Biochemist: The target is a bacterial replication protein: MLYKLMRESDKDNGQSIPIVQGTPDDFKKWLGAPKNYAYKDLKKSVLIRSIEEINMKIDDMDLELFQAKRGRQVVQVEIHNNFARRSSTKDL

The starting binder is a nanobody, numbered sequentially along its chain: EVQLVESGGGLVQAGGSLRLFCAASGFTSPVESDAWLRQAPGKRREWVALIFNNGVTLYADSVKDRFTISRDNAKNTVSLQMNSLKPEDTAIYFCARSLNSFSMLWGQGTQVTVSS

Modelled complex:
């Protein structure tokens, strides 16, 4: 589960920046996707939906997905948590 | 042992340019990615630019076409060329480098101040 992976990486307070990064195959393994699942389908059906759900429901996560391609093939995926509660301008 | 040290910050007028450098030391494994982040007073950190091991670069919309990230593997440095600087680019700039699948190390930062 993407939420669980990101929460585990977030445990190292202040010494490093939490990320989840790896190849498409790494993400299939971590998320329990079938071996024959194309990364395109994994991204669309699992990653993007999970990111959208987390960003909507979880107050202390703000996830953004980055990917590197070689030609048309994704070869590396990196998900950052941009977490910070935004201060209200009324508190100024 | 492992360390990132930023340099090249300073005061510059709007429209000007700066080049930031990040010196990496103590890393013994191939690196998957390097990044530049920035944090302005009273604001959260934001990513600015990302470079993957295969040379692919990504930029935040706010700096696209003005900033260029690059890596010199022989010197183990990462740099950020910043052109057409604006007052809203004022921030502490940090370089970051992947440690593993779950974290990046970041440096102490270098101040960039852009006056109008």
């Amino acid at each position: 589960m993407l939420y669980k992976l990101m929460r585990e990486s977030d445990k190292d307070n202040g010494q490093s920046i939490p990320i989840v990064q790896g190849t498409p195959d790494d993400f299939k393994k971590w998320l329990g996707a079938p071996k024959n699942y194309a990364y395109k389908d994994l991204k669309k059906s699992v990653l993007i939906r999970s990111i959208e759900e987390i960003n909507m429901k979880i107050d202390d996560m703000d996830l953004e997905l980055f990917q590197a391609k070689r030609g048309r093939q994704v070869v590396q995926v990196e998900i950052h948590n941009n977490f910070a509660r935004r201060s209200s301008t009324k508190d100024l | 042992e492992v360390q990132l040290v930023e340099s090249g910050g300073g005061l510059v007028q709007a429209g000007g340019s700066l080049r930031l450098f990040c010196a990496a030391s103590g890393f013994t494994s191939p690196v998957e990615s390097d990044a530049w982040l920035r944090q302005a007073p009273g604001k959260r950190r934001e990513w600015v630019a990302l470079i993957f091991n295969n040379g692919v670069t990504l930029y935040a919309d706010s700096v696209k076409d003005r900033f260029t990230i690059s890596r010199d593997n022989a010197k183990n440095t990462v740099s950020l060329q910043m052109n057409s600087l604006k007052p809203e680019d004022t921030a502490i700039y940090f370089c970051a480098r992947s440690l593993n699948s779950f974290s990046m190390l970041w440096g102490q930062g270098t101040q960039v101040t852009v006056s109008s």

Structural biologist: All structures and binding outcomes here are computed predictions, not measurements.

Biochemist: Is the effect of the binder substitutions Val56Met + Ser103Trp + Met104Phe on affinity positive, negative, or null?

Structural biologist: Negative, by prediction, so the starting design stays. Binder position 56 still meets target Ala68. In the binder's CDR3 loop, Trp103 lies against target Ser9, Lys11 and Ser16, whereas serine only grazed the surface, and Phe104 adds target Glu78 and His80. These extra contacts don't explain the decline.

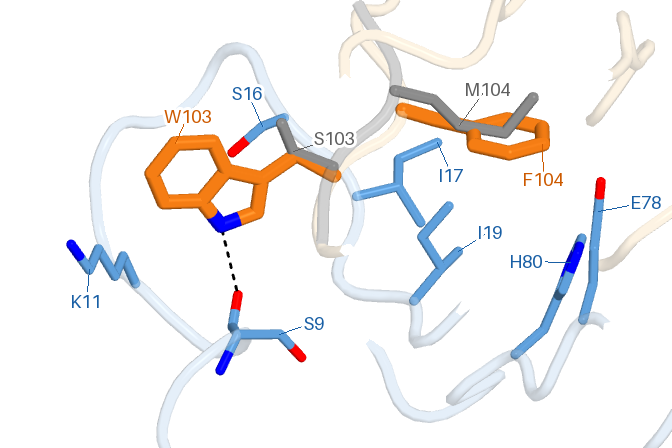
Ser103Trp and Met104Phe near target Ser9, Ser16, Ile19 and His80, with old side chains gray, new ones orange and target residues blue. The close-ups each come from a single predicted structure, whose polar contacts are dashed; the text goes by what most predictions agree on, which may be fewer bonds.

Biochemist: Should Leu50Asn + Val56Ile be avoided?

Structural biologist: Yes, predicted binding drops. In the starting design, CDR2 residues Leu50 and Val56 rest against target Phe66 and Ala68. The variant cannot be placed reliably, but polar asparagine may be a poor partner for an aromatic ring.

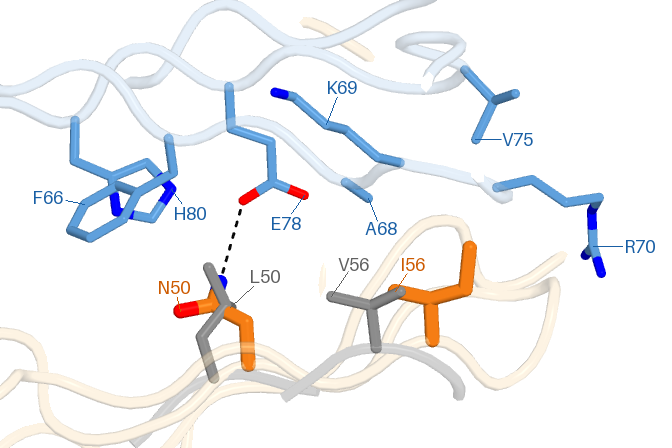
Leu50Asn and Val56Ile near target Phe66 and Ala68.

Biochemist: Does Leu58Val + Phe102Tyr + Met104His retain, exceed, or fall short of the starting design's binding?

Structural biologist: It falls far short in the prediction, and its position is uncertain. Binder Leu58 originally touches target Phe66, binder Phe102 meets target Ser9, Val20 and Trp30, and binder Met104 covers target Ile19. Shortening one side chain and making two more polar could disturb that packing.

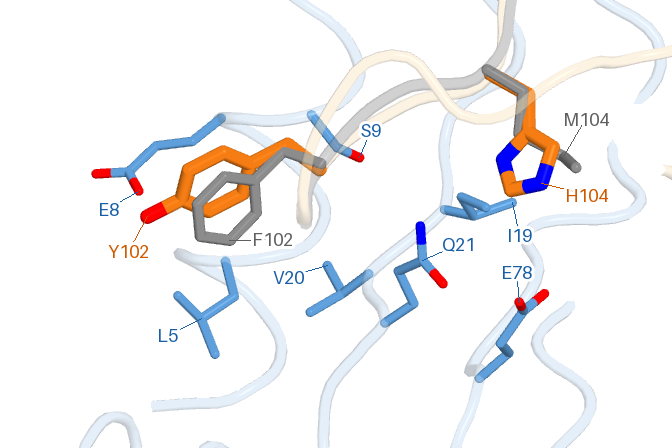
Phe102Tyr and Met104His near target Ser9, Ile19 and Val20.

Biochemist: Tell me plainly whether Phe52Leu + Leu58Val + Ser98Asp helps or harms binding.

Structural biologist: It harms predicted binding badly, leaving no dependable complex. Binder Ser98 only brushes target Gln21, but Phe52 in CDR2 spans target Phe66, Gln67, Ala68, Gln76 and Glu78. Losing that broad ring is a plausible cause, though it isn't isolated here.

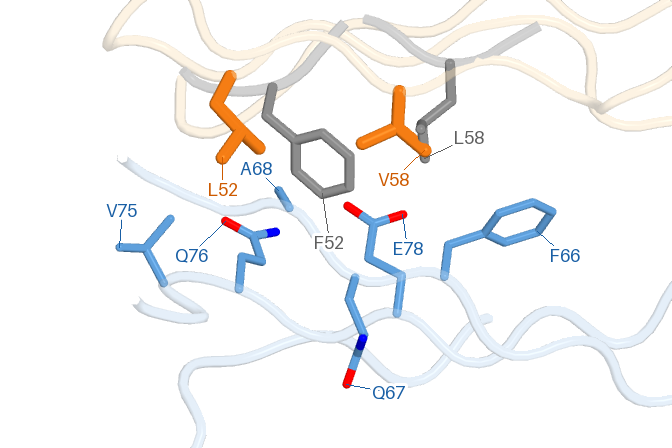
Phe52Leu and Leu58Val near target Phe66, Ala68 and Gln76.

Biochemist: Is Ser101Glu + Leu105Pro positive, negative, or neutral for affinity?

Structural biologist: Positive, as modelled, and both substitutions enter the best design so far. Binder Glu101 keeps the backbone pairing with target Gln21 and the contact with target Trp30, though serine's additional hydrogen bond goes. Binder Pro105 settles against target Ser16, whereas leucine hardly reached target Gln15. Nearby, binder Ser103 gains a hydrogen bond to that Ser16, while binder Phe102 leaves Trp30. Proline may steady CDR3 by restricting its backbone, but either substitution could be responsible.

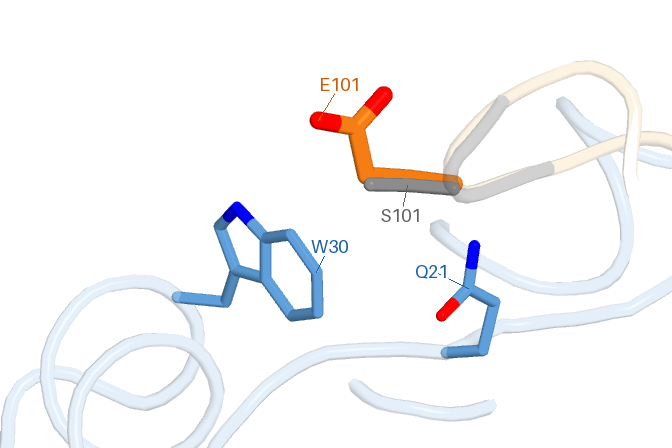
Ser101Glu near target Gln21 and Trp30.

Biochemist: Is Val56Ser + Phe102Asp something to avoid?

Structural biologist: Yes, expected binding drops sharply, with no trustworthy placement. The pair puts polar groups where binder Val56 meets target Ala68 and binder Phe102 meets target Ser9 and Val20. Lost nonpolar contact may matter, but I can't say at which site.

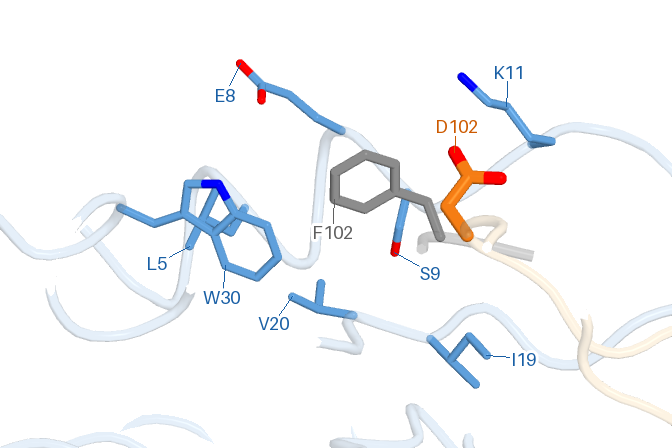
Phe102Asp near target Ser9, Ile19 and Val20.

Biochemist: Does Ser33Tyr + Leu50Asn + Met104Gln match, beat, or trail the best design so far?

Structural biologist: It trails by a wide predicted margin, and its contacts can't be read reliably. Tyrosine may be too bulky to preserve the hydrogen bond from Ser33 in CDR1 to target Glu78. The other substitutions bring polar amides to hydrophobic target residues: Phe66 for binder position 50, and Ile17 and Ile19 for 104.

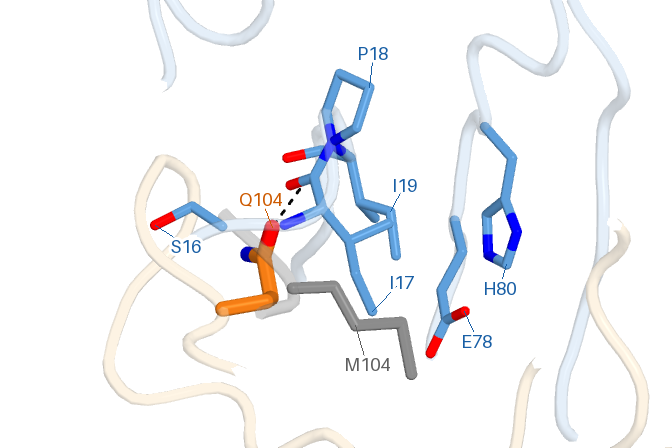
Met104Gln near target Ile17, Ile19 and His80.

Biochemist: Does Leu50Lys + Val56Ala + Glu101Asp help or harm?

Structural biologist: It does great harm to computed binding, and no clear arrangement emerges. Binder Lys50 would put a charge beside target Phe66, which is costly if buried. The shorter binder Ala56 and Asp101 might also struggle to reach target Ala68 and Trp30.

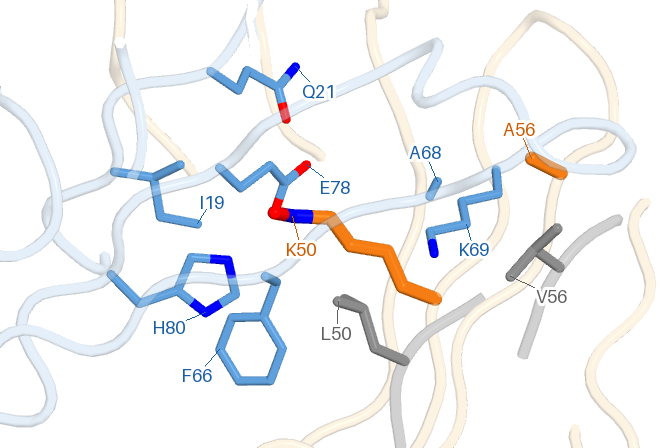
Leu50Lys and Val56Ala near target Phe66, Ala68 and Glu78.

Biochemist: Which way, if any, does Glu32Leu + Phe52Thr move affinity?

Structural biologist: Steeply down, in the prediction. Binder Leu32 still touches target Gln21 and hydrogen-bonds to target Gln76 through its backbone. Binder Thr52 keeps target Ala68 and Gln76 but loses Phe66, Gln67 and Glu78, suggesting it is too small to replace the ring. Hydrogen bonds from binder Trp47 to target Glu64 and binder Phe102 to target Ile19 also disappear.

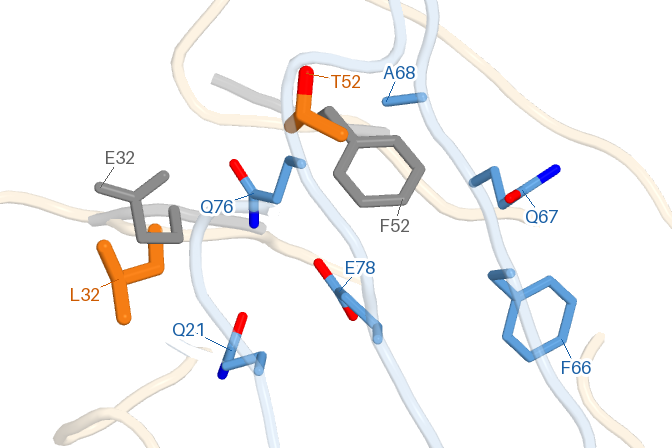
Glu32Leu and Phe52Thr near target Gln21, Phe66 and Gln76.

Biochemist: Should I steer clear of Leu58Ile + Glu101Arg + Phe102Asp?

Structural biologist: No, it boosts predicted binding, and all three carry forward. Binder Ile58 still meets target Phe66, and binder Arg101 keeps target Gln21 and Trp30. Binder Asp102 gives up target Val20 but hydrogen-bonds to target Ser9, retaining its backbone pairing with target Ile19. Binder Asn54 and Trp106 gain hydrogen bonds to target Lys69 and Gln15, respectively. Since Phe102Asp fares badly alongside Val56Ser, its company evidently matters. Perhaps aspartate prefers arginine to glutamate as a neighbor.

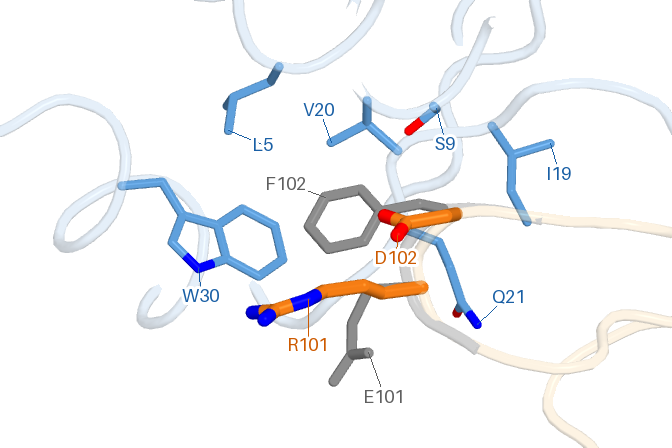
Glu101Arg and Phe102Asp near target Ser9, Gln21 and Trp30.

Biochemist: Does Phe52Gln + Arg101Asn + Asp102Thr retain, exceed, or fall short of that design's binding?

Structural biologist: It is predicted to fall far short, without a credible bound structure. It removes the binder's ring beside target Phe66, the long side chain against target Trp30 and the carboxylate by target Ser9. Any of these losses could contribute.

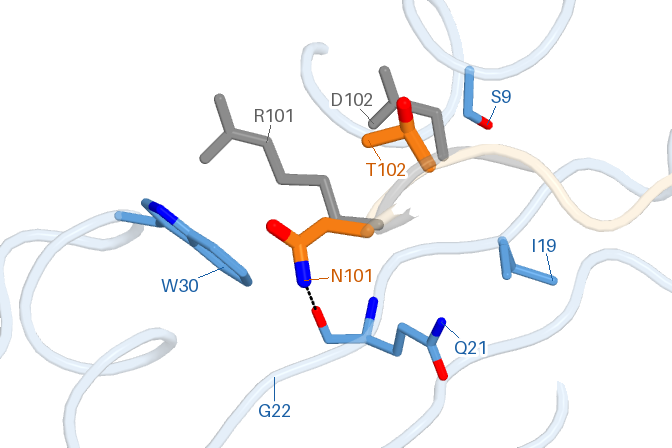
Arg101Asn and Asp102Thr near target Ser9, Gln21 and Trp30.

Biochemist: Plainly, does Glu32Asp + Val56Gly + Ala96Thr help or hurt?

Structural biologist: It hurts modelled binding severely. Binder Asp32 still touches target Gln21, but binder Gly56 loses target Ala68, and binder Thr96 lacks even alanine's faint contact with target Ile17. Binder Asn100 and Arg101 also lose their backbone hydrogen bonds to Gln21, so the damage may spread beyond the substituted sites.

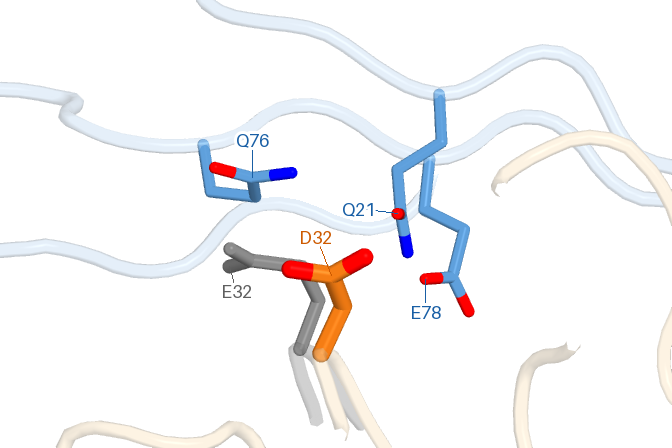
Glu32Asp near target Gln21, Gln76 and Glu78.

Biochemist: Is the effect of Phe52Tyr + Ser98Glu positive, negative, or null?

Structural biologist: Strongly negative for predicted affinity, with the geometry unresolved. Tyrosine keeps the ring, but its hydroxyl may not fit among the target residues surrounding binder Phe52. Alternatively, glutamate may be unwelcome where binder Ser98 skims target Ile19 and Gln21.

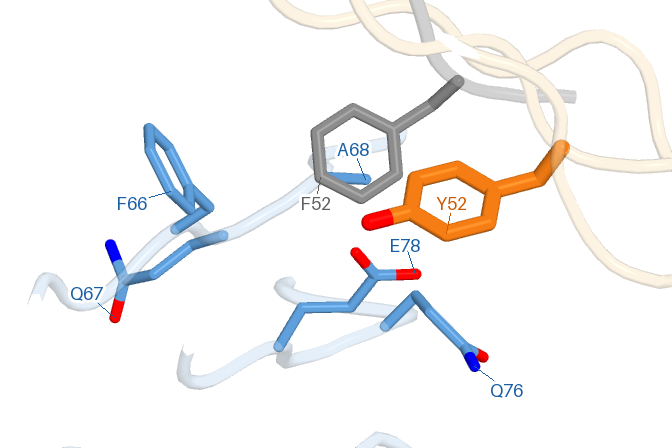
Phe52Tyr near target Phe66, Gln76 and Glu78.

Biochemist: Should Leu50Gly + Asp102Thr be avoided?

Structural biologist: Yes, computed binding drops a long way. Binder Gly50 has no side chain to cover target Phe66, and binder Thr102 loses the hydrogen bond to target Ser9 while still touching it. Binder Trp47 also lets go of target Glu64. A new salt bridge from binder Arg101 to target Asp26 apparently cannot compensate.

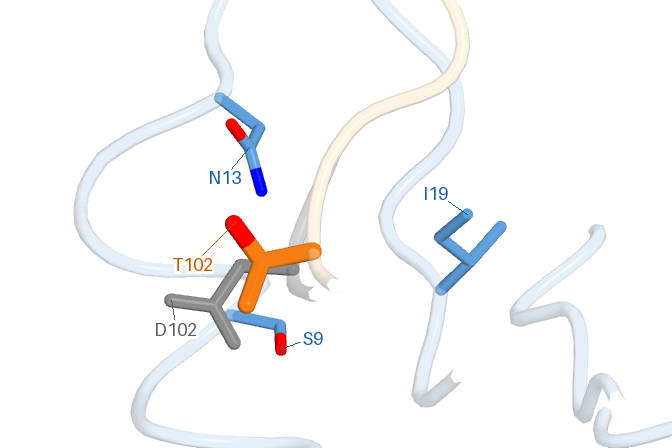
Asp102Thr near target Ser9, Asn13 and Ile19.

Biochemist: Does Glu32Ser + Ile58Tyr + Ser98Thr equal, exceed, or fall below the best design so far?

Structural biologist: It exceeds it in predicted binding, and all three are kept. Binder Ser32 trades contact with target Gln21 for hydrogen bonds to target Gln76 and Glu78, perhaps also easing repulsion between glutamates. Binder Tyr58 keeps target Phe66 and adds a hydrogen bond to the backbone of target Gln67. Binder Thr98, with its extra methyl, rests on target Ile19, which serine scarcely reached. Their contributions can't be separated.

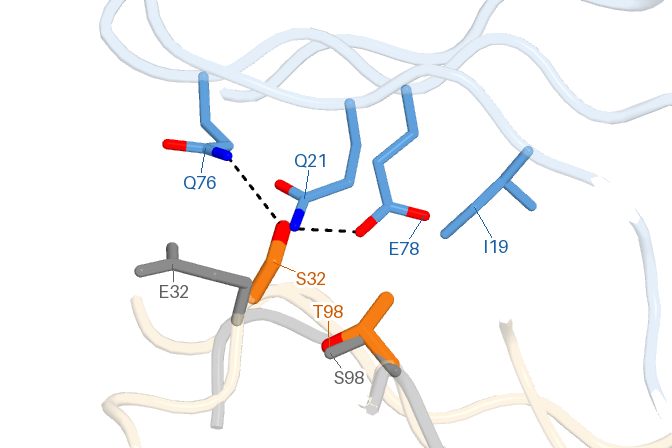
Glu32Ser and Ser98Thr near target Ile19, Gln76 and Glu78.

Biochemist: Does Phe52Thr + Asn54Thr help or harm binding?

Structural biologist: It harms predicted binding greatly, and the binder finds no convincing position. Small threonines probably cannot reproduce binder Phe52's broad packing or binder Asn54's hydrogen bond to the backbone of target Lys69.

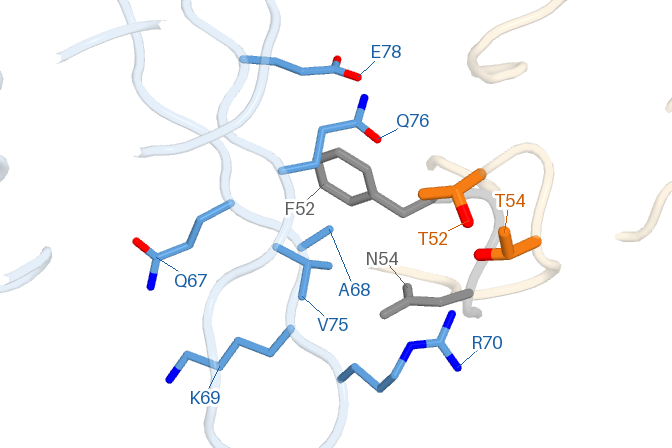
Phe52Thr and Asn54Thr near target Ala68, Lys69 and Gln76.

Biochemist: Which design comes out best overall?

Structural biologist: The one carrying Glu32Ser + Leu58Tyr + Ser98Thr + Ser101Arg + Phe102Asp + Leu105Pro, which has a confidently modelled interface and is predicted to bind far better than the start: EVQLVESGGGLVQAGGSLRLFCAASGFTSPVSSDAWLRQAPGKRREWVALIFNNGVTYYADSVKDRFTISRDNAKNTVSLQMNSLKPEDTAIYFCARTLNRDSMPWGQGTQVTVSS

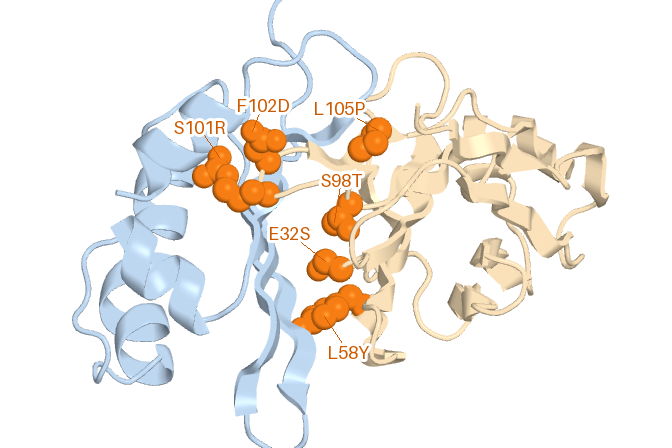
The final complex, with the target pale blue, the binder pale orange and side chains that differ from the start as orange spheres.

Biochemist: What does this target want from a binder?

Structural biologist: The predictions favor two main contact areas. One is nonpolar cover for target Phe66 and Ala68, supplied by binder Trp47, Leu50, Phe52, Val56 and Tyr58. At its edge, the small hydroxyl side chains of binder Ser32 and Ser33 suit target Glu78.

The other is CDR3, whose backbone at positions 101, 102 and 104 pairs with the target strand at Gln21, Ile19 and Ile17. Here the favored binder has a long arginine at 101 against target Trp30, aspartate at 102 beside target Ser9, threonine at 98 and methionine at 104 over target Ile19, and proline at 105.

The predictions argue against replacing binder Leu50, Phe52, Val56 or Met104, or putting an acid at 98. Every such variant fares worse, although each carries other substitutions too. They favor preserving the nonpolar patch and strand pairing, then adding hydrogen bonds around them.